The target was a helix-turn-helix transcriptional regulator from Staphylococcus.

Target sequence: MDILINLRKRHELTLKQLKDELNKISDLSFDEKRLWQFEKGEKNPTEIEAEVLGHYFNLPYEEFIYFN

Starting antibody Fv, with VH and VL each numbered sequentially: VH: QVQLVESGGGVVRPGRSLRLSCAASGFTLSNYNMNWVRQAPGKGLEWVAYIIFDGRRQYYRDSVKGRFTISRDDSKNTLYLQMNSLRTEDTAVYYCARNGGDIGKPPPPYPYFDVWGLGTTVTVSS VL: DIVMTQSPLSLSVTPGEPASISCRSSQSLSKYLKFPPLDWYLQKPGHSPQLLIYLASKRASGVPDRFSGSGSGTEYTLKISRVEAEDVGVYYCMQSLRIPYTFGQGTKLEIK

A model of the two together, with the target as the first chain:
Amino acid sequence: MDILINLRKRHELTLKQLKDELNKISDLSFDEKRLWQFEKGEKNPTEIEAEVLGHYFNLPYEEFIYFN
Amino acid sequence: QVQLVESGGGVVRPGRSLRLSCAASGFTLSNYNMNWVRQAPGKGLEWVAYIIFDGRRQYYRDSVKGRFTISRDDSKNTLYLQMNSLRTEDTAVYYCARNGGDIGKPPPPYPYFDVWGLGTTVTVSS
Amino acid sequence: DIVMTQSPLSLSVTPGEPASISCRSSQSLSKYLKFPPLDWYLQKPGHSPQLLIYLASKRASGVPDRFSGSGSGTEYTLKISRVEAEDVGVYYCMQSLRIPYTFGQGTKLEIK
């Protein structure tokens, strides 16, 4: 998903750094492969994962569910 | 100094249109997501619309969807709300509000509305 | 929609005494989030709203330490340890977990 790539790069984060930040603010266990799959469009975040992404980036979680 | 100043409010009859402007100063608008929030006379706060920092996506409360359009002109550092087919229930003070978090900096989780405008009054009456 | 319910809707406080305002959400705001997306705003008479507390418990820049927020799940509290005359106004809680973002009805604080 283009929005996740754009946000991560604008914040100058590696996938490892983003994973660490998301796991710091949530009870979830994000990993780099899964985040890479989101960026490539191979997998979609769950509703709960989208809520954590939205919370971190201060965006509506719908930005992470309804892409493509 | 960070500031948001709204303009374009007025008194209009139902079915008419108004365009609100929100001039930003002290920060670069293209680094922030922006919102409109309204407050009917004697009532509480109500979120109206959202636009992402790059302008690609907008979200609206259901009662204004199809009638209101949020937009941004980052070259003028200005946010807009085009309000068509106005109804008496749209009567309110309209505030623009900035999402916390500068897009392009490392983010902690931020407050949702860290800066509010002064407000502009819209009155819809026959 | 997530409904935010404040209580009390009005309170009158002697200067120097504490005040407490409750906010309840119709759904949990903290199932999987360590920092609930729950803000508190103050609207002083004749002014636009201003941020007081964000993420349930963090004070915004310039907010005195007599203001504190707490809570999790569906129940949140704003406390003022010693009310001052400048604290007069309407206090709103707001959730930003889900669109539409929603505010409580407001709590009007007055000085006795």

All structures and mutation effects here were predicted by computation, not measured.

## Trial 1: VH Y112L and VL F35W

Benchmarked against the starting design, the first template, this variant ranked about equally for predicted binding. VH L112 only grazed target N58, where tyrosine had packed. VL W35 kept phenylalanine's packing on target I25 and its backbone hydrogen bond to target H55, suggesting room for a larger ring. Neither mutation was kept.

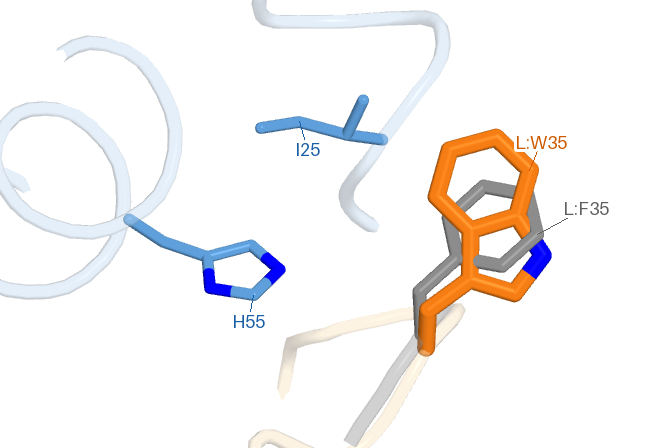
VL F35W by target I25 and H55, with the old side chain gray, the new one orange and target residues blue. Dashes in these pictures mark polar contacts in a single prediction; a bond that most other predictions lack is treated as absent in the text.

## Trial 2: VH I103F and VL P37R

As a result of these mutations, predicted affinity was neither gained nor lost. VH F103 lay against target R10, as isoleucine had. VL R37 kept proline's contact with target H55 and added hydrogen bonds to H55 and N58, perhaps only repaying the cost of taking arginine out of water. The template stayed.

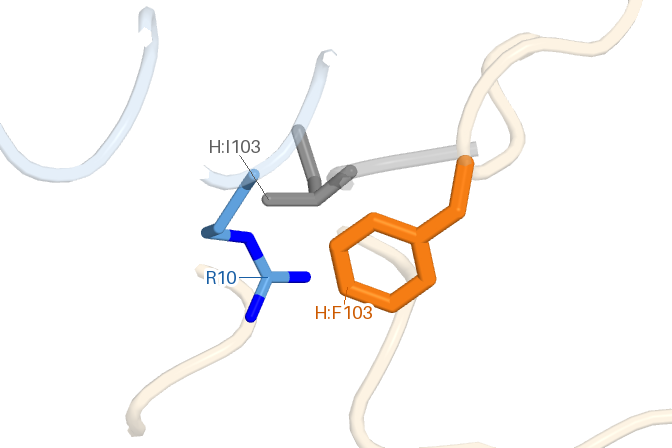
VH I103F by target R10, with the old binder laid onto the new pose.

## Trial 3: VH N99S and VH P108Q

Relative to the template, this pair was predicted to favor complex formation. VH S99 gave up a faint contact with target N58. VH P108 had merely brushed target Y56, whereas the glutamine's backbone hydrogen-bonded to both Y56 and N58. Proline has no backbone NH to donate, which may explain the gain, though neither mutation was tried alone.

Elsewhere, VH R56 gained a salt bridge to target E63 and VH P107 reached target F57, while VH F53 and VH G100 lost contacts. This became the template.

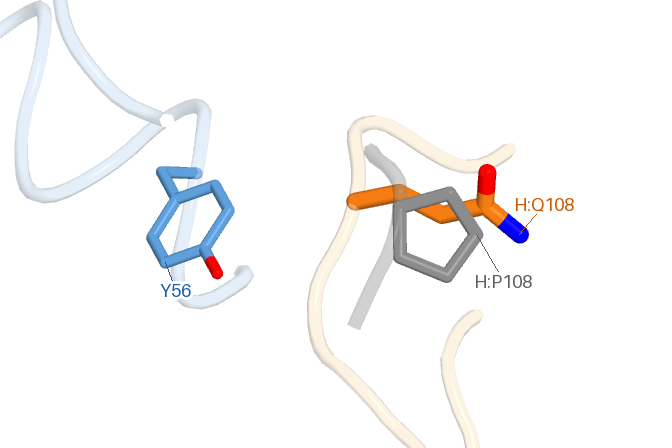
VH P108Q by target Y56.

## Trial 4: VH F53E and VH P107R

In the modelled complex, this pair was an affinity-reducing change. VH E53 formed a salt bridge with target R10, which phenylalanine had hardly reached. But VH R107 found no stable partner, where proline had nestled against target H11, Y56 and F57. That aromatic patch probably suited a compact ring better than a flexible, charged chain. Both were dropped.

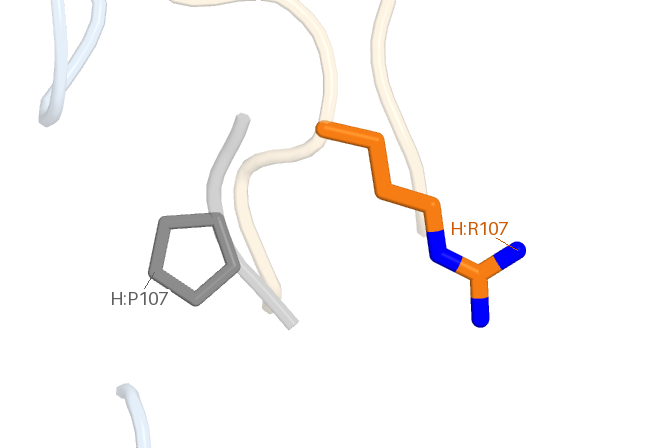
VH P107R, with the old binder laid onto the new pose.

## Trial 5: VH G101H

The complex bearing VH G101H was predicted to be looser than the template's. Histidine packed against target N58, which glycine had only skimmed, but VH I103 came off target R10. The added bulk may have displaced the loop, and glycine stayed.

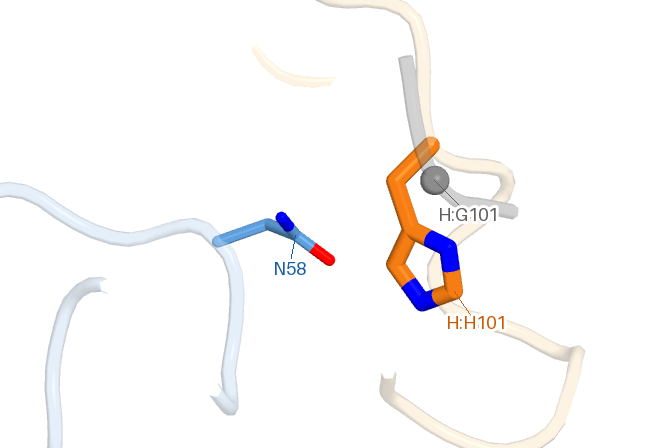
VH G101H by target N58.

## Trial 6: VH P106R and VH Y110R

Introduced together, these mutations improved predicted binding. VH P106 had scarcely met target H11, but arginine stretched along target L13 to form a salt bridge with E21, using both its greasy stem and its charged tip. VH R110 rested on target N58, like the tyrosine before it. Both entered the template, their separate contributions unresolved.

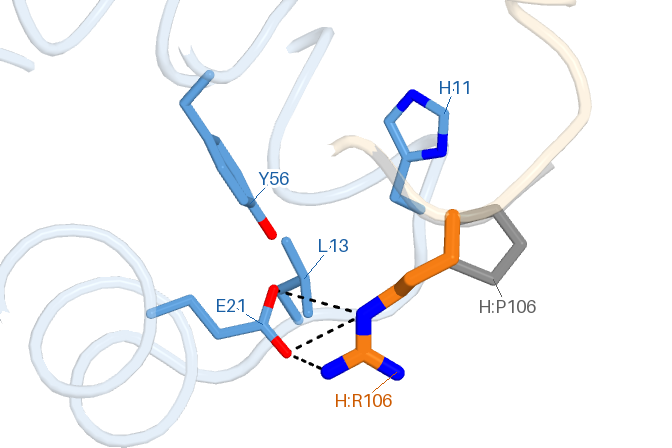
VH P106R by target H11, L13, E21 and Y56.

## Trial 7: VH R57G and VH R110G

Against the new template, the double glycine variant ranked lower for predicted binding. VH G57 lost arginine's packing on target E63 and F67, while VH G110 traded packing on target N58 for backbone hydrogen bonds to H55. The VH R106 salt bridge and the VH Q108 bond to target Y56 also vanished. Lost packing and floppier loops plausibly outweighed the new contacts, and both arginines stayed.

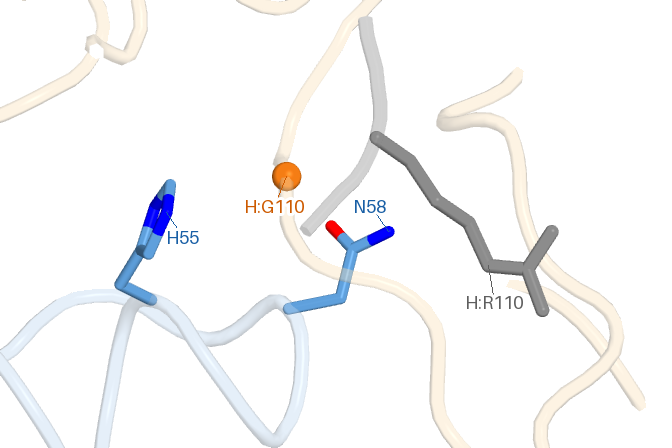
VH R110G by target H55 and N58.

## Trial 8: VH F53Y

With VH F53Y, computed affinity was essentially unchanged. Phenylalanine had grazed target R10, and tyrosine leaned on target L59 instead. The extra hydroxyl gained no hydrogen bond, so the rings seemed interchangeable. The template stood.

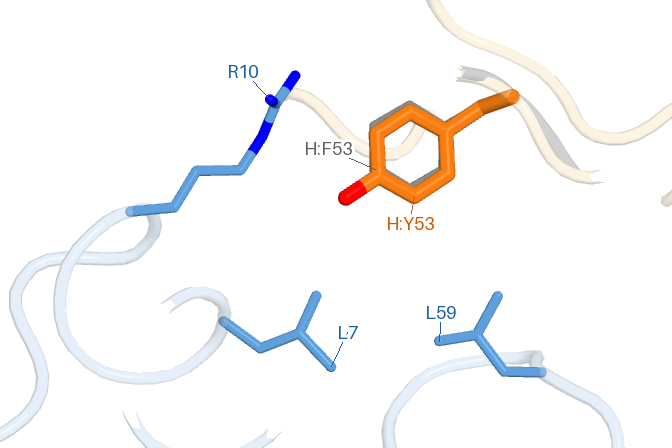
VH F53Y by target L7, R10 and L59.

## Trial 9: VH P109L

Relative to the template, VH P109L was predicted to disfavor complex formation. Leucine covered target I25 and H55 just as proline had, but neighboring VH Q108 lost its backbone bonds to target Y56 and N58. Proline's rigidity probably held that neighbor in place, and it was retained.

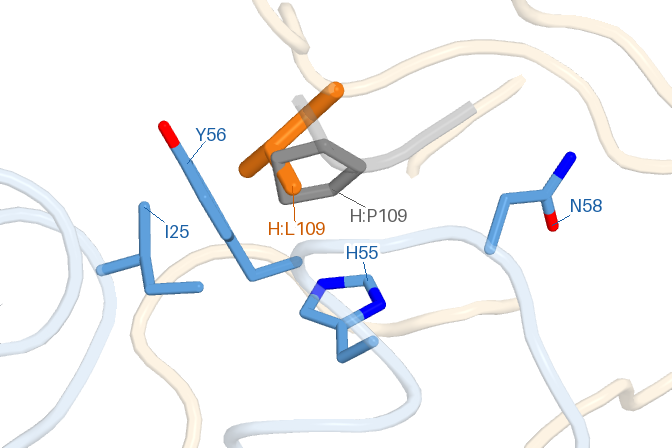
VH P109L by target I25, H55, Y56 and N58.

## Trial 10: VL L33V

For the modelled complex, VL L33V was an affinity-reducing mutation. Leucine had spanned V52 and H55 on a target helix, while valine reached only H55. One carbon shorter, it apparently underfilled this patch, and it was discarded.

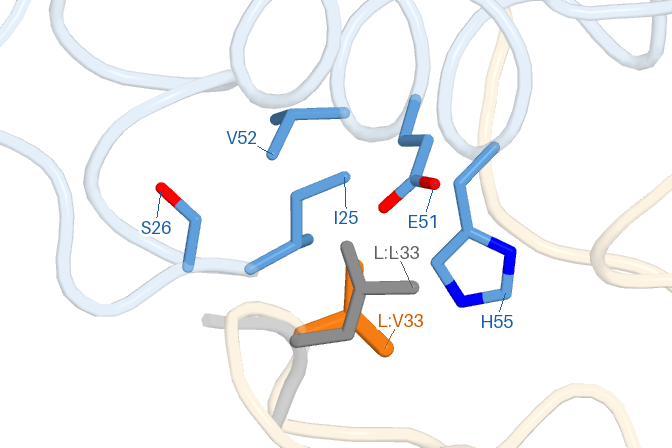
VL L33V by target I25, S26, E51, V52 and H55.

## Trial 11: VH R57H and VL K34R

The complex carrying this pair was expected to be about as tight as the template's. VH H57 preserved arginine's packing on target E63 and F67 and hydrogen-bonded to E63. VL R34 kept lysine's contacts, adding a salt bridge to target D27 and bonds to the K24 and S26 backbones. Competition from water may have made these polar additions worth little. Neither was adopted.

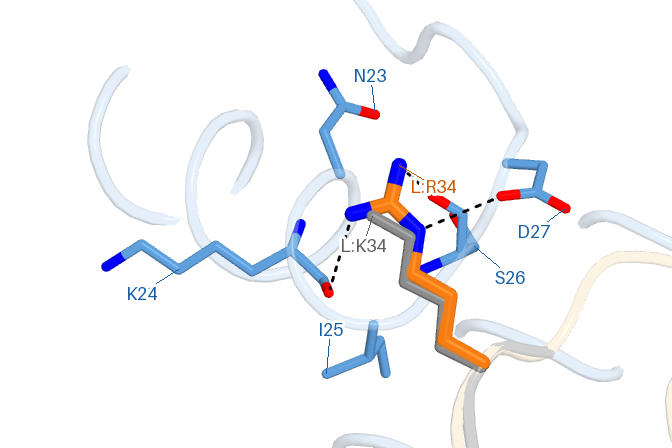
VL K34R by target N23, K24, I25, S26 and D27.

## Trial 12: VL P37Y

When introduced into the template, VL P37Y severely impaired predicted binding. Tyrosine kept proline's packing on target H55 and added hydrogen bonds to it. However, VL F35 lost its backbone bond to that histidine, and VH Q108 and VH R110 lost contacts with target N58. Arginine had been tolerated here in an earlier paired trial, so the trouble may have been a large, rigid ring unable to bend aside. Proline stayed.

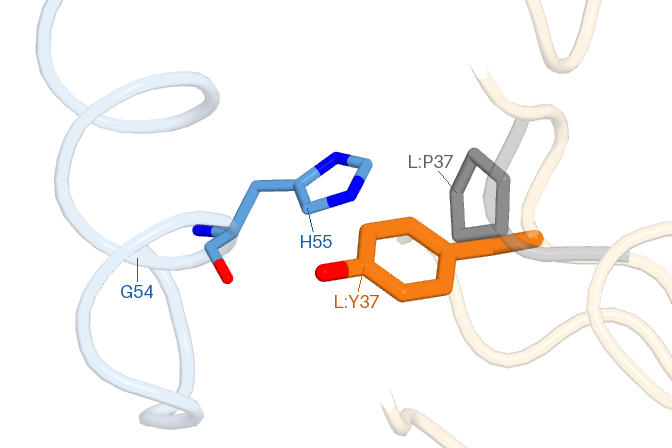
VL P37Y by target G54 and H55.

## Trial 13: VH R106N

Benchmarked against the template, VH R106N ranked lower for predicted binding. Short, neutral asparagine lost both the packing on target L13 and the salt bridge to E21, and VH Q108 lost its bond to target Y56. This suggested that arginine's reach and charge mattered, and it was kept.

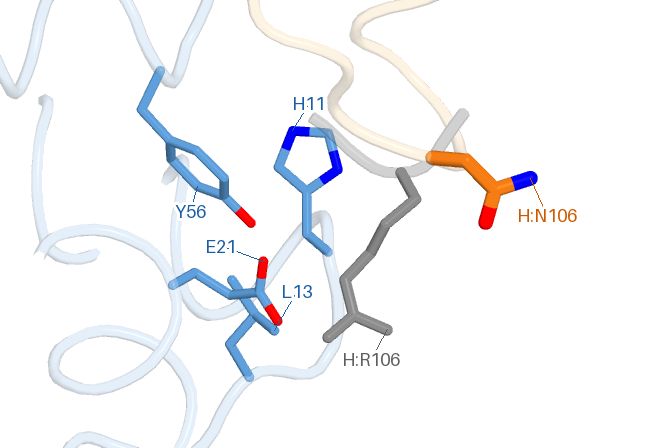
VH R106N by target H11, L13, E21 and Y56.

## Trial 14: VL F35N

Following VL F35N, predicted affinity neither rose nor fell appreciably. Asparagine gave up the ring's packing on target I25 but kept the backbone bond to H55. Together with the earlier tryptophan, this implied that the backbone mattered more here than the side chain. The template was unchanged.

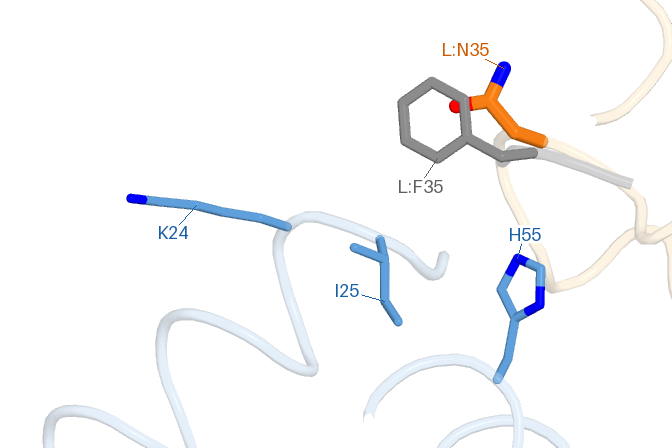
VL F35N by target K24, I25 and H55.

## Trial 15: VH I103F

Compared with the template, VH I103F alone was predicted to favor complex formation. Isoleucine had lain against target R10, with a backbone bond to H11. Phenylalanine settled against target L7, N58 and L59, its backbone now bonding to R10, while VH F53 regained packing on target R10. The two leucines likely offered the ring a good hydrophobic seat.

In trial 2, the same ring had stayed on target R10. Either the intervening loop mutations or the absence of VL P37R could account for the difference. This became the template.

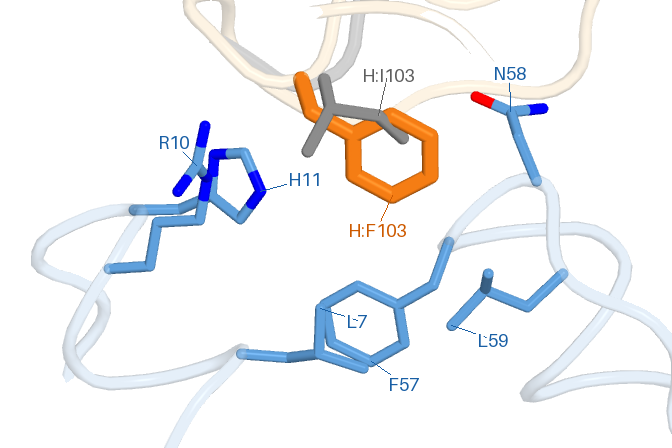
VH I103F by target L7, R10, H11, F57, N58 and L59.

## Trial 16: VL L97F and VL R98E

In the predicted complex, this pair reduced affinity. VL F97 touched target E51, as leucine had. VL E98 kept contact with target Y61 and hydrogen-bonded to it, but lost arginine's salt bridges to target E47 and E51 and put a negative charge near E47. Packing on target E62 also fell away. Charge reversal was the likelier cause, though it was not isolated. Both were dropped.

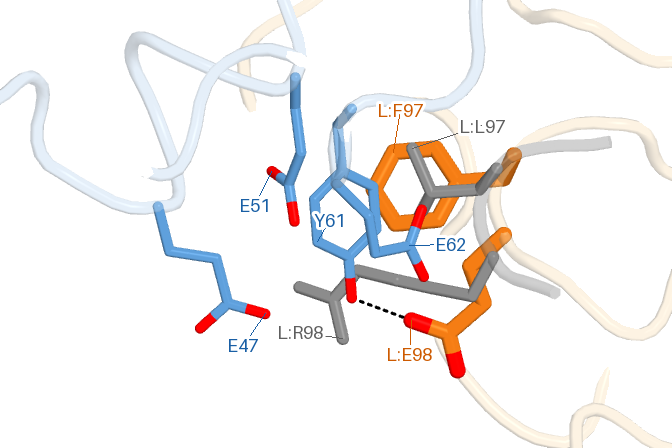
VL R98E and VL L97F by target E47, E51, Y61 and E62.

## What the predictions favored

The best design carried VH N99S, I103F, P106R, P108Q and Y110R, with VL unchanged. It ranked far above the start for predicted binding, with a confidently modelled interface.

Final sequence: VH: QVQLVESGGGVVRPGRSLRLSCAASGFTLSNYNMNWVRQAPGKGLEWVAYIIFDGRRQYYRDSVKGRFTISRDDSKNTLYLQMNSLRTEDTAVYYCARSGGDFGKRPQPRPYFDVWGLGTTVTVSS VL: DIVMTQSPLSLSVTPGEPASISCRSSQSLSKYLKFPPLDWYLQKPGHSPQLLIYLASKRASGVPDRFSGSGSGTEYTLKISRVEAEDVGVYYCMQSLRIPYTFGQGTKLEIK

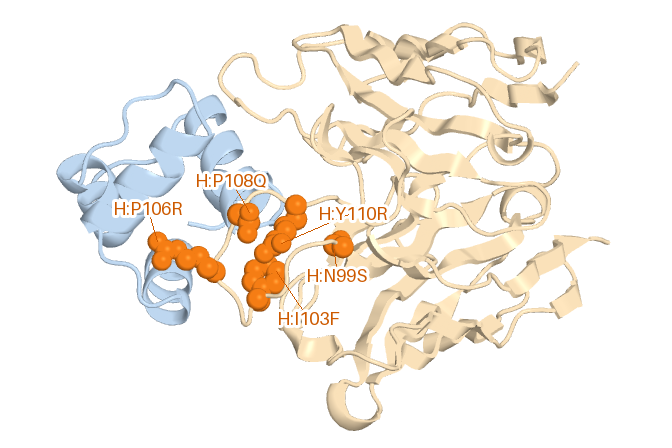
The final complex, with the target pale blue, the binder pale orange and mutated side chains as orange spheres.

The predictions favored a third VH loop combining packing with a well-placed backbone. That meant phenylalanine at VH 103 against target L7 and L59, a long cation at VH 106 for target E21, and prolines at VH 107 and 109 flanking a residue whose backbone could bond to target Y56 and N58.

Around that loop, they favored a side chain at VH 57 large enough to cover target E63 and F67, leucine at VL 33 for target V52 and H55, and a positive charge at VL 98 facing target E47 and E51. VL 35 tolerated varied side chains.

They disfavored bulky rings at VH 101 and especially VL 37, shortened contact residues, and a variant placing an acid beside target E47. New hydrogen bonds or salt bridges generally did not pay when they came at the cost of the loop's hold on target Y56 and N58.